The target is a DUF3343 domain-containing protein from an Oscillospiraceae bacterium: MQRYCFTFRSITSAMQAQTLLKQAGIPAALMRTPSELRTHGCGYCLSVGEKSYFASESILMQGEKRYQKSYQRTEHGSWQEVEA

The starting nanobody, numbered sequentially along its chain: DVQLVESGGGLVQPGGSLRLSCAASESSFSTTPMAWYRQGPGEQRELVAVISDEGNTYYADSVKGRFTISRDNAKNMVYLLMSNLRPEDTAVYYCNRNPSGPWGQGTQVTVSS

Predicted complex (target, then binder):
């Protein structure tokens, strides 16, 4: 079960980020941001597994941060923003 | 969690080469991406390279073409071969799977003439 997601304002930026992660061998699923997480303009997210989260975060922050926010799914099914 | 020991650093002249090693103590090593990071004097820790559990690689633009990350899952080892070293590569180098910690002591690389 994928337990993290990175949110994006556009499908283009989400697809570009997905391509970077795929090049690094990190599978990431592109989907619509869950409604409880939707903020102004962030309708898309990439979900990744727990073991890949930190590598993904590091890649997507290289140079310019490529995502808006990241979230972790709790054991109770809610989402918490990942603190830096 | 995973105990990580970095080694292989040293003092080298510009244009030189070094091979860093990272020994992991835990068997879950073979199922997770691993990375090298570095932190120069007064700088924030930055990503250098990532290697997936299947061997796919990613490099920061500043080191692409000069550094090579590799792994030996049977030995729980990750390596960083650094070639054509420059003074700006001077840093403490760390390997990790989780940048929130724990971190090892790192290994110092100093590139100076």
């Amino acid at each position: 079960m994928q337990r993290y997601c990175f949110t994006f304002r556009s499908i283009t930026s989400a697809m570009q980020a997905q391509t970077l992660l795929k090049q690094a061998g990190i599978p990431a699923a592109l989907m619509r941001t869950p409604s409880e997480l939707r903020t102004h303009g962030c309708g898309y997210c990439l979900s990744v597994g727990e073991k890949s989260y930190f590598a993904s975060e590091s890649i997507l922050m290289q140079g310019e941060k490529r995502y808006q926010k990241s979230y972790q799914r709790t054991e109770h099914g809610s989402w918490q923003e990942v603190e830096a | 969690d995973v105990q990580l020991v970095e080694s292989g650093g040293g003092l080298v002249q510009p244009g030189g080469s070094l091979r860093l090693s990272c020994a992991a103590s835990e068997s879950s090593f073979s199922t997770t991406p691993m990375a090298w990071y570095r932190q120069g004097p007064g700088e924030q820790r930055e990503l250098v390279a990532v290697i997936s559990d299947e061997g796919n690689t990613y490099y920061a633009d500043s080191v692409k073409g000069r550094f090579t990350i590799s792994r030996d899952n049977a030995k729980n080892m990750v390596y960083l071969l650094m070639s054509n070293l420059r003074p700006e590569d001077t840093a403490v180098y760390y390997c990790n799977r989780n940048p929130s910690g724990p971190w090892g002591q790192g290994t110092q690389v100093t590139v100076s003439s």

All structures here are computer models, and all effects on binding are predicted from them rather than measured.

## Aspartate at 56

The binder's Asn56, in CDR2, rests against the target's Gly25. How does aspartate in its place compare with the parent, the best design so far?

Predicted binding is far weaker, and no reliable bound arrangement emerges. The two side chains are similar in shape, so the negative charge is the likely problem, perhaps repelled by nearby target backbone oxygens.

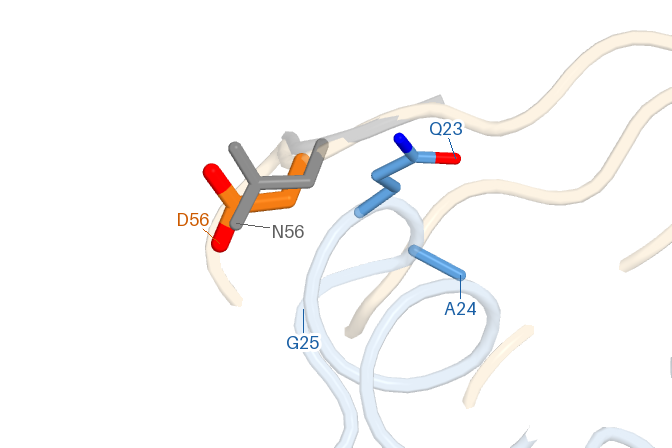
Aspartate in place of Asn56 near Gln23, Ala24 and Gly25, with the old side chain gray, the new one orange and target residues blue. In every panel, a dashed line is a polar contact in that particular model; the text counts only contacts that most of the models share.

## Glutamate at 31

In CDR1, Thr31 hydrogen-bonds to the target's Lys51. What does glutamate in its place do?

Predicted binding is about the same. Glu31 makes a backbone hydrogen bond with Lys51, apparently an even trade, and the binder's Asn56 picks up the target's Ala24.

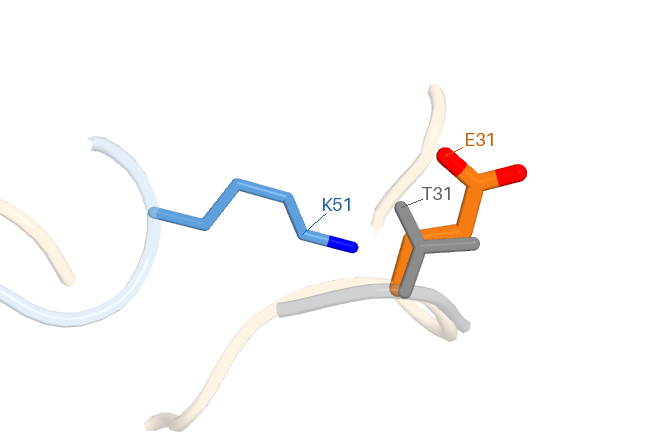
Glutamate in place of Thr31, beside Lys51.

## Threonine at 28

Ser28, also in CDR1, has no lasting contact with the target. Does threonine in its place matter?

It is expected to make little difference. Thr28 stays clear of the target too, so its extra methyl group probably has nothing to act on.

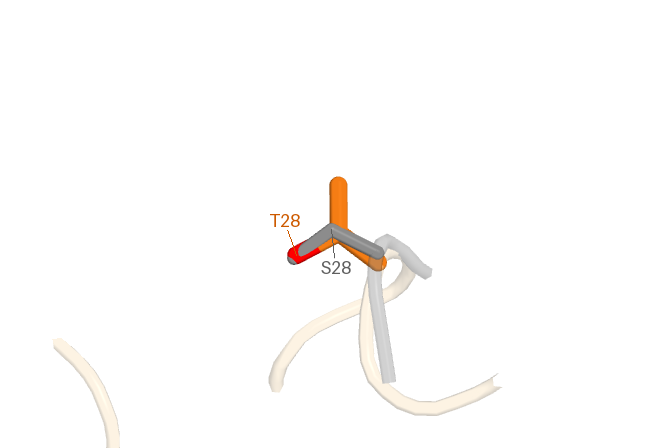
Threonine in place of Ser28, with no target residue close enough to draw.

## Glycine at 56

What follows from glycine in place of Asn56, which lies against the target's Gly25?

Predicted binding is stronger, and this candidate becomes the parent. Gly56 only brushes the target's Ala24 and Gly25. The binder's Ser52 now meets Gly25, while its Tyr58 loses Ala24. A more flexible CDR2 may settle better against this target loop.

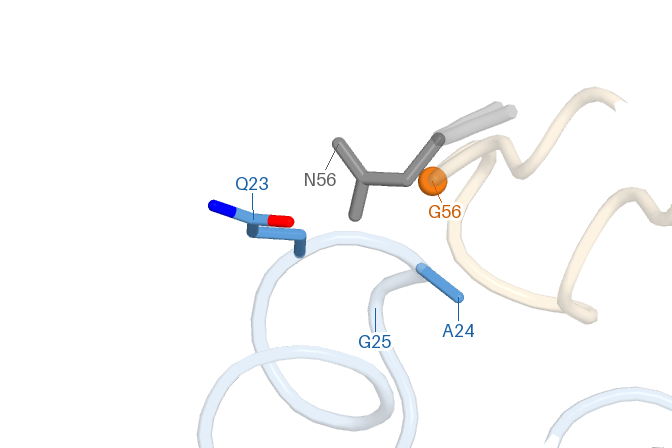
Glycine in place of Asn56, near Gln23, Ala24 and Gly25.

## Tyrosine at 52

The binder's Ser52 sits against the target's Gly25. How does tyrosine in its place fare?

The change is expected to hurt badly, and the model cannot place the binder with confidence. A ring probably has no room where serine lies so near the target's backbone.

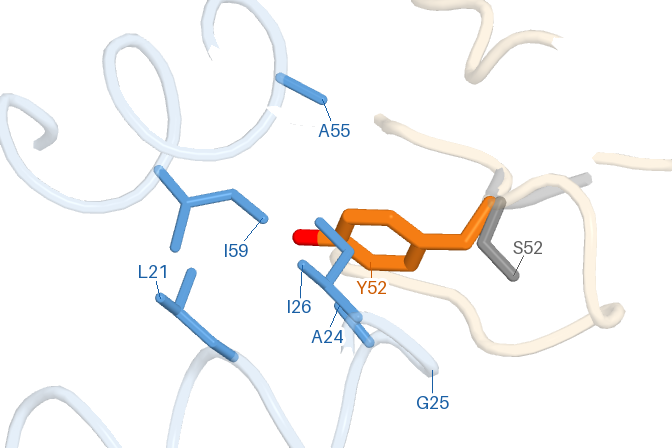
Tyrosine in place of Ser52, laid onto the parent's pose near Ala24, Gly25, Ile26, Ala55 and Ile59.

## Glutamine at 31

What about glutamine in place of Thr31, the hydrogen-bond partner of the target's Lys51?

Predicted binding holds roughly level, and the parent stays. Gln31 keeps a hydrogen bond to Lys51 and also leans against it, but that extra contact seems to be worth little.

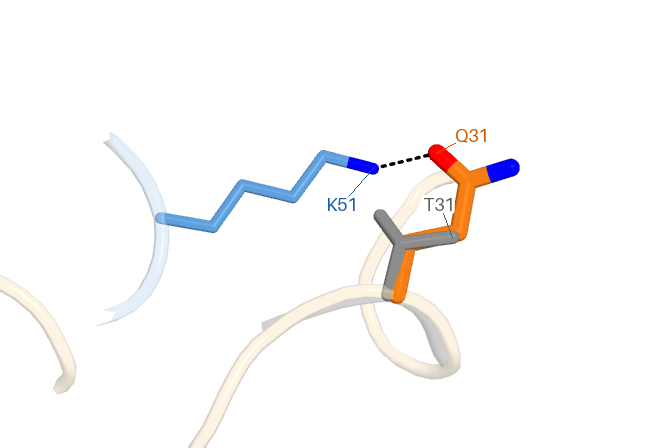
Glutamine in place of Thr31, beside Lys51.

## Leucine at 57

Thr57, in CDR2, grazes the target's Gln23 and Ala24. What is the effect of leucine in its place?

Predicted binding is weaker. Leu57 still only grazes those residues, and the binder's Leu47 gains a backbone hydrogen bond with the target's Gln62. These contacts do not explain the loss.

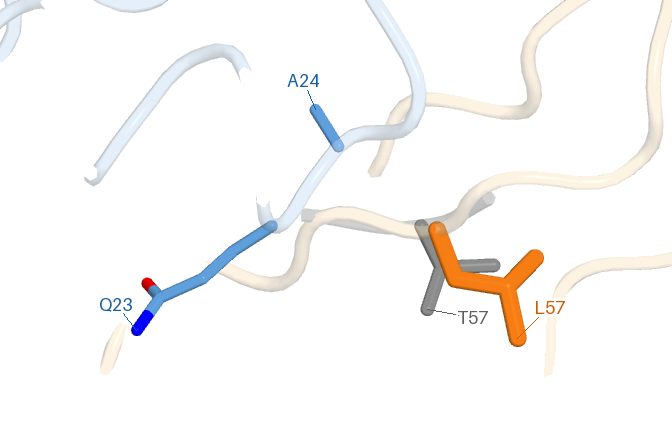
Leucine in place of Thr57, near Gln23 and Ala24.

## Tyrosine at 32

In the current parent, Thr32 of CDR1 makes only faint contact with the target's Lys51. What happens with tyrosine in its place?

The change is expected to help and is carried forward. Tyr32 packs against Lys51, probably because a broad ring offers a good surface for lysine's long hydrocarbon stem.

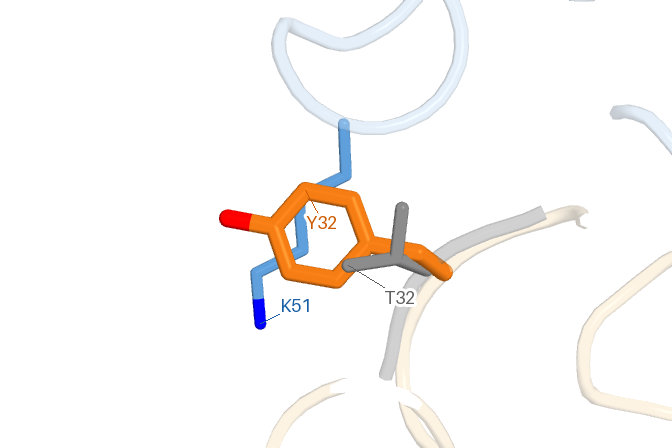
Tyrosine in place of Thr32, beside Lys51.

## Glutamate at 32

Tyr32 now lies along the target's Lys51. How does glutamate in its place compare?

This candidate has weaker predicted binding. Glu32 still touches Lys51 but forms no salt bridge, suggesting that the ring's surface is given up for little in return.

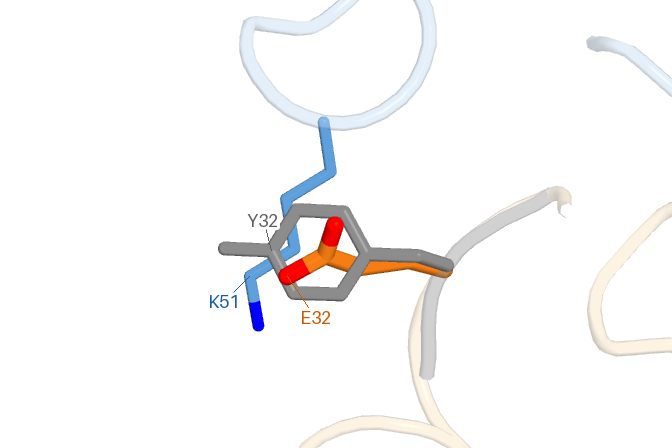
Glutamate in place of Tyr32, beside Lys51.

## Valine at 58

Tyr58, in CDR2, presses on the target's Ile59 and Gln62. What does valine in its place do?

Predicted binding is much weaker. Val58 contacts the target's Gln23 and Ala24 instead, and the binder's Ser52 gains a hydrogen bond to the Ala24 backbone. Valine is probably too short to cover Ile59 and Gln62, and the new contacts do not appear to compensate.

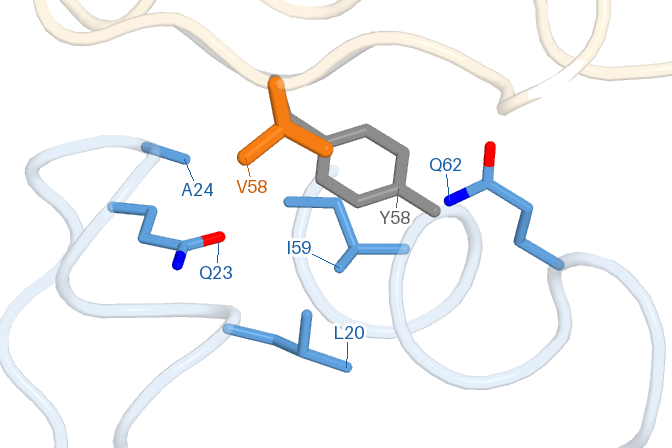
Valine in place of Tyr58, near Gln23, Ala24, Ile59 and Gln62.

## Phenylalanine at 52

Ser52 still rests on the target's Gly25. What comes of phenylalanine in its place?

A large loss of binding is predicted, with no dependable docking arrangement. Phenylalanine lacks tyrosine's hydroxyl yet fares similarly, which points to ring bulk, or the loss of serine itself, as the cause.

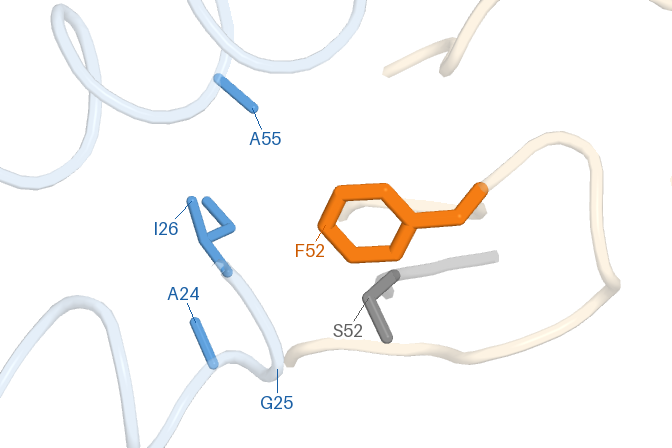
Phenylalanine in place of Ser52, near Ala24, Gly25, Ile26 and Ala55.

## Arginine at 100

In CDR3, Ser100 just reaches the target's Phe54. How does arginine in its place fare?

Predicted binding is stronger, making this the new parent. Arg100 packs against the target's Phe54 and Ala84, forms a salt bridge with Glu57 and hydrogen-bonds to the Glu83 backbone. Its length and positive tip likely let it engage both the helix and the target's tail.

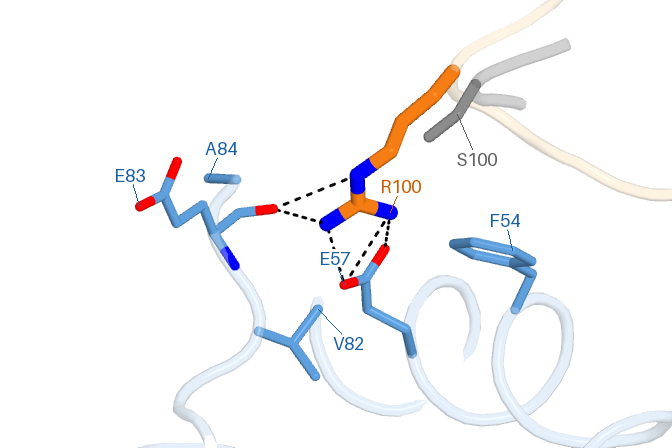
Arginine in place of Ser100, among Phe54, Glu57, Glu83 and Ala84.

## Arginine at 56

Gly56 lightly touches the target's Ala24 and Gly25. What does arginine in its place bring?

Little changes in predicted binding, so glycine stays. Arg56 lies against both residues and hydrogen-bonds to the target's backbone at Lys22 and Gln23. These gains may just offset the loss of glycine's flexibility. A large side chain evidently fits, supporting charge as aspartate's problem.

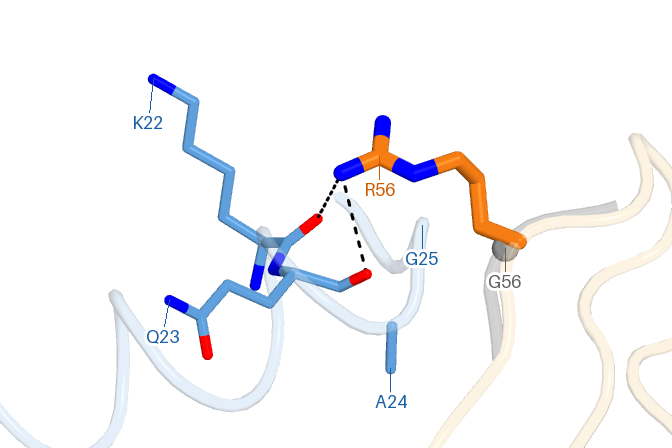
Arginine in place of Gly56, near Lys22, Gln23, Ala24 and Gly25.

## Tryptophan at 98

Asn98, in CDR3, sits against the target's Phe54. What happens with tryptophan in its place?

The change is expected to hurt severely, and the binder's placement becomes uncertain. The double ring is probably too large for the space beside the target helix.

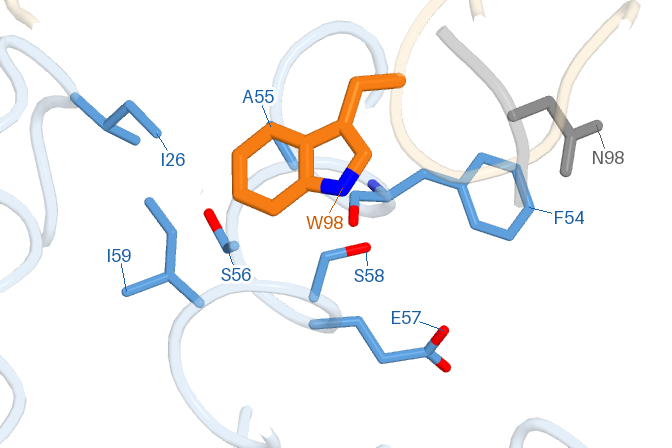
Tryptophan in place of Asn98, laid onto the parent's pose near Phe54, Ala55, Glu57 and Ser58.

## Phenylalanine at 32

How does phenylalanine fare in place of Tyr32, which packs against the target's Lys51?

Predicted binding is essentially unchanged, and tyrosine is retained. Phe32 contacts Lys51 too, suggesting that the ring matters more than the hydroxyl.

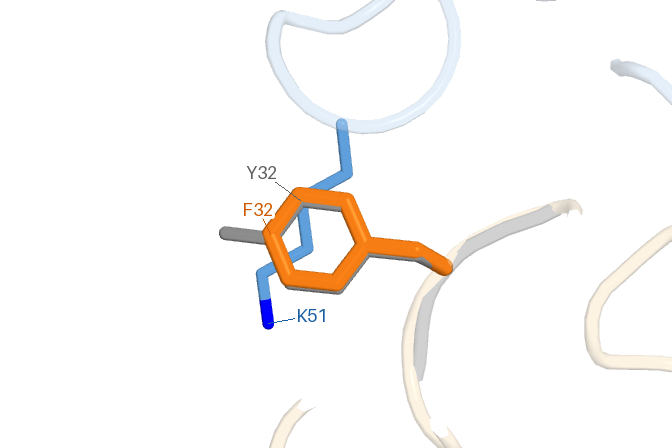
Phenylalanine in place of Tyr32, beside Lys51.

## Lysine at 99

Pro99, in CDR3, rests on the target's Phe54. What is the effect of lysine in its place?

Predicted binding comes out weaker. Lys99 leaves Phe54 to lie against the target's Glu57 and form a salt bridge with it, while the binder's Arg100 loses the target's Ala84. Proline's packing and its stiffening of the loop probably outweigh a second charge aimed at Glu57.

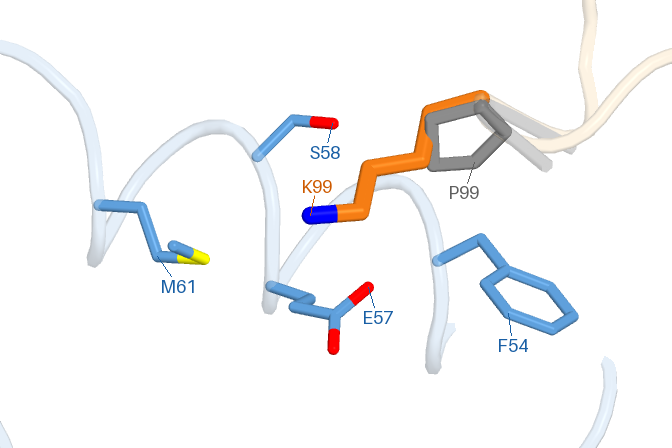
Lysine in place of Pro99, near Phe54 and Glu57.

## Aspartate at 31

Thr31 both hydrogen-bonds to and packs against the target's Lys51 in this parent. What does aspartate in its place do?

It is expected neither to help nor to hurt appreciably, so threonine remains. Asp31 touches Lys51 and forms a salt bridge with it, but the cost of stripping water from both charges may cancel the benefit.

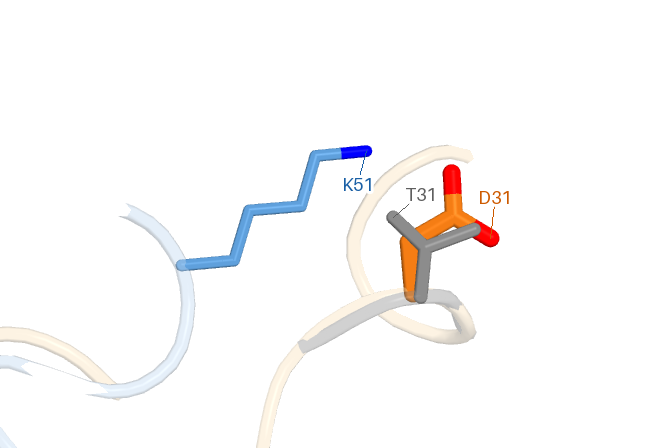
Aspartate in place of Thr31, beside Lys51.

## What the target wants

The best design overall carries tyrosine in place of Thr32, glycine in place of Asn56 and arginine in place of Ser100: DVQLVESGGGLVQPGGSLRLSCAASESSFSTYPMAWYRQGPGEQRELVAVISDEGGTYYADSVKGRFTISRDNAKNMVYLLMSNLRPEDTAVYYCNRNPRGPWGQGTQVTVSS

Its predicted binding is far stronger than the starting nanobody's, and its interface is modelled with confidence.

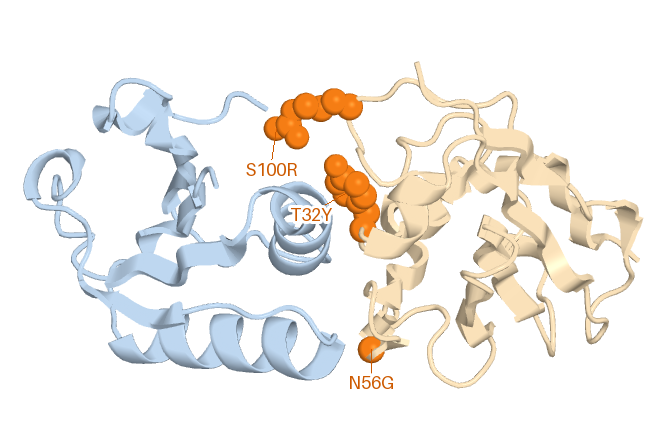
The final complex, with the target pale blue, the binder pale orange and the side chains that differ from the start as orange spheres.

The predictions favor a binder that covers the target's helical stretch from Lys51 to Ile59. At one end, an aromatic ring at binder position 32 suits Lys51, while position 31 accepts any of the polar or acidic residues tried. In CDR3, Asn98 and Pro99 rest on the target's Phe54, and a long, positive arginine at 100 reaches Glu57 and the tail. The binder's Tyr58 covers Ile59 and Gln62. Its Pro33, Tyr37, Leu47 and Val50 also contact this helix, though they are untested.

Beside the target's Gly25, the predictions favor keeping the small serine at binder position 52, with glycine or arginine at 56. They disfavor bulky rings at 52 and 98, aspartate at 56, glutamate at 32, leucine at 57, valine at 58 and lysine at 99. A new salt bridge alone is not enough to improve predicted binding, particularly when existing packing is given up for it.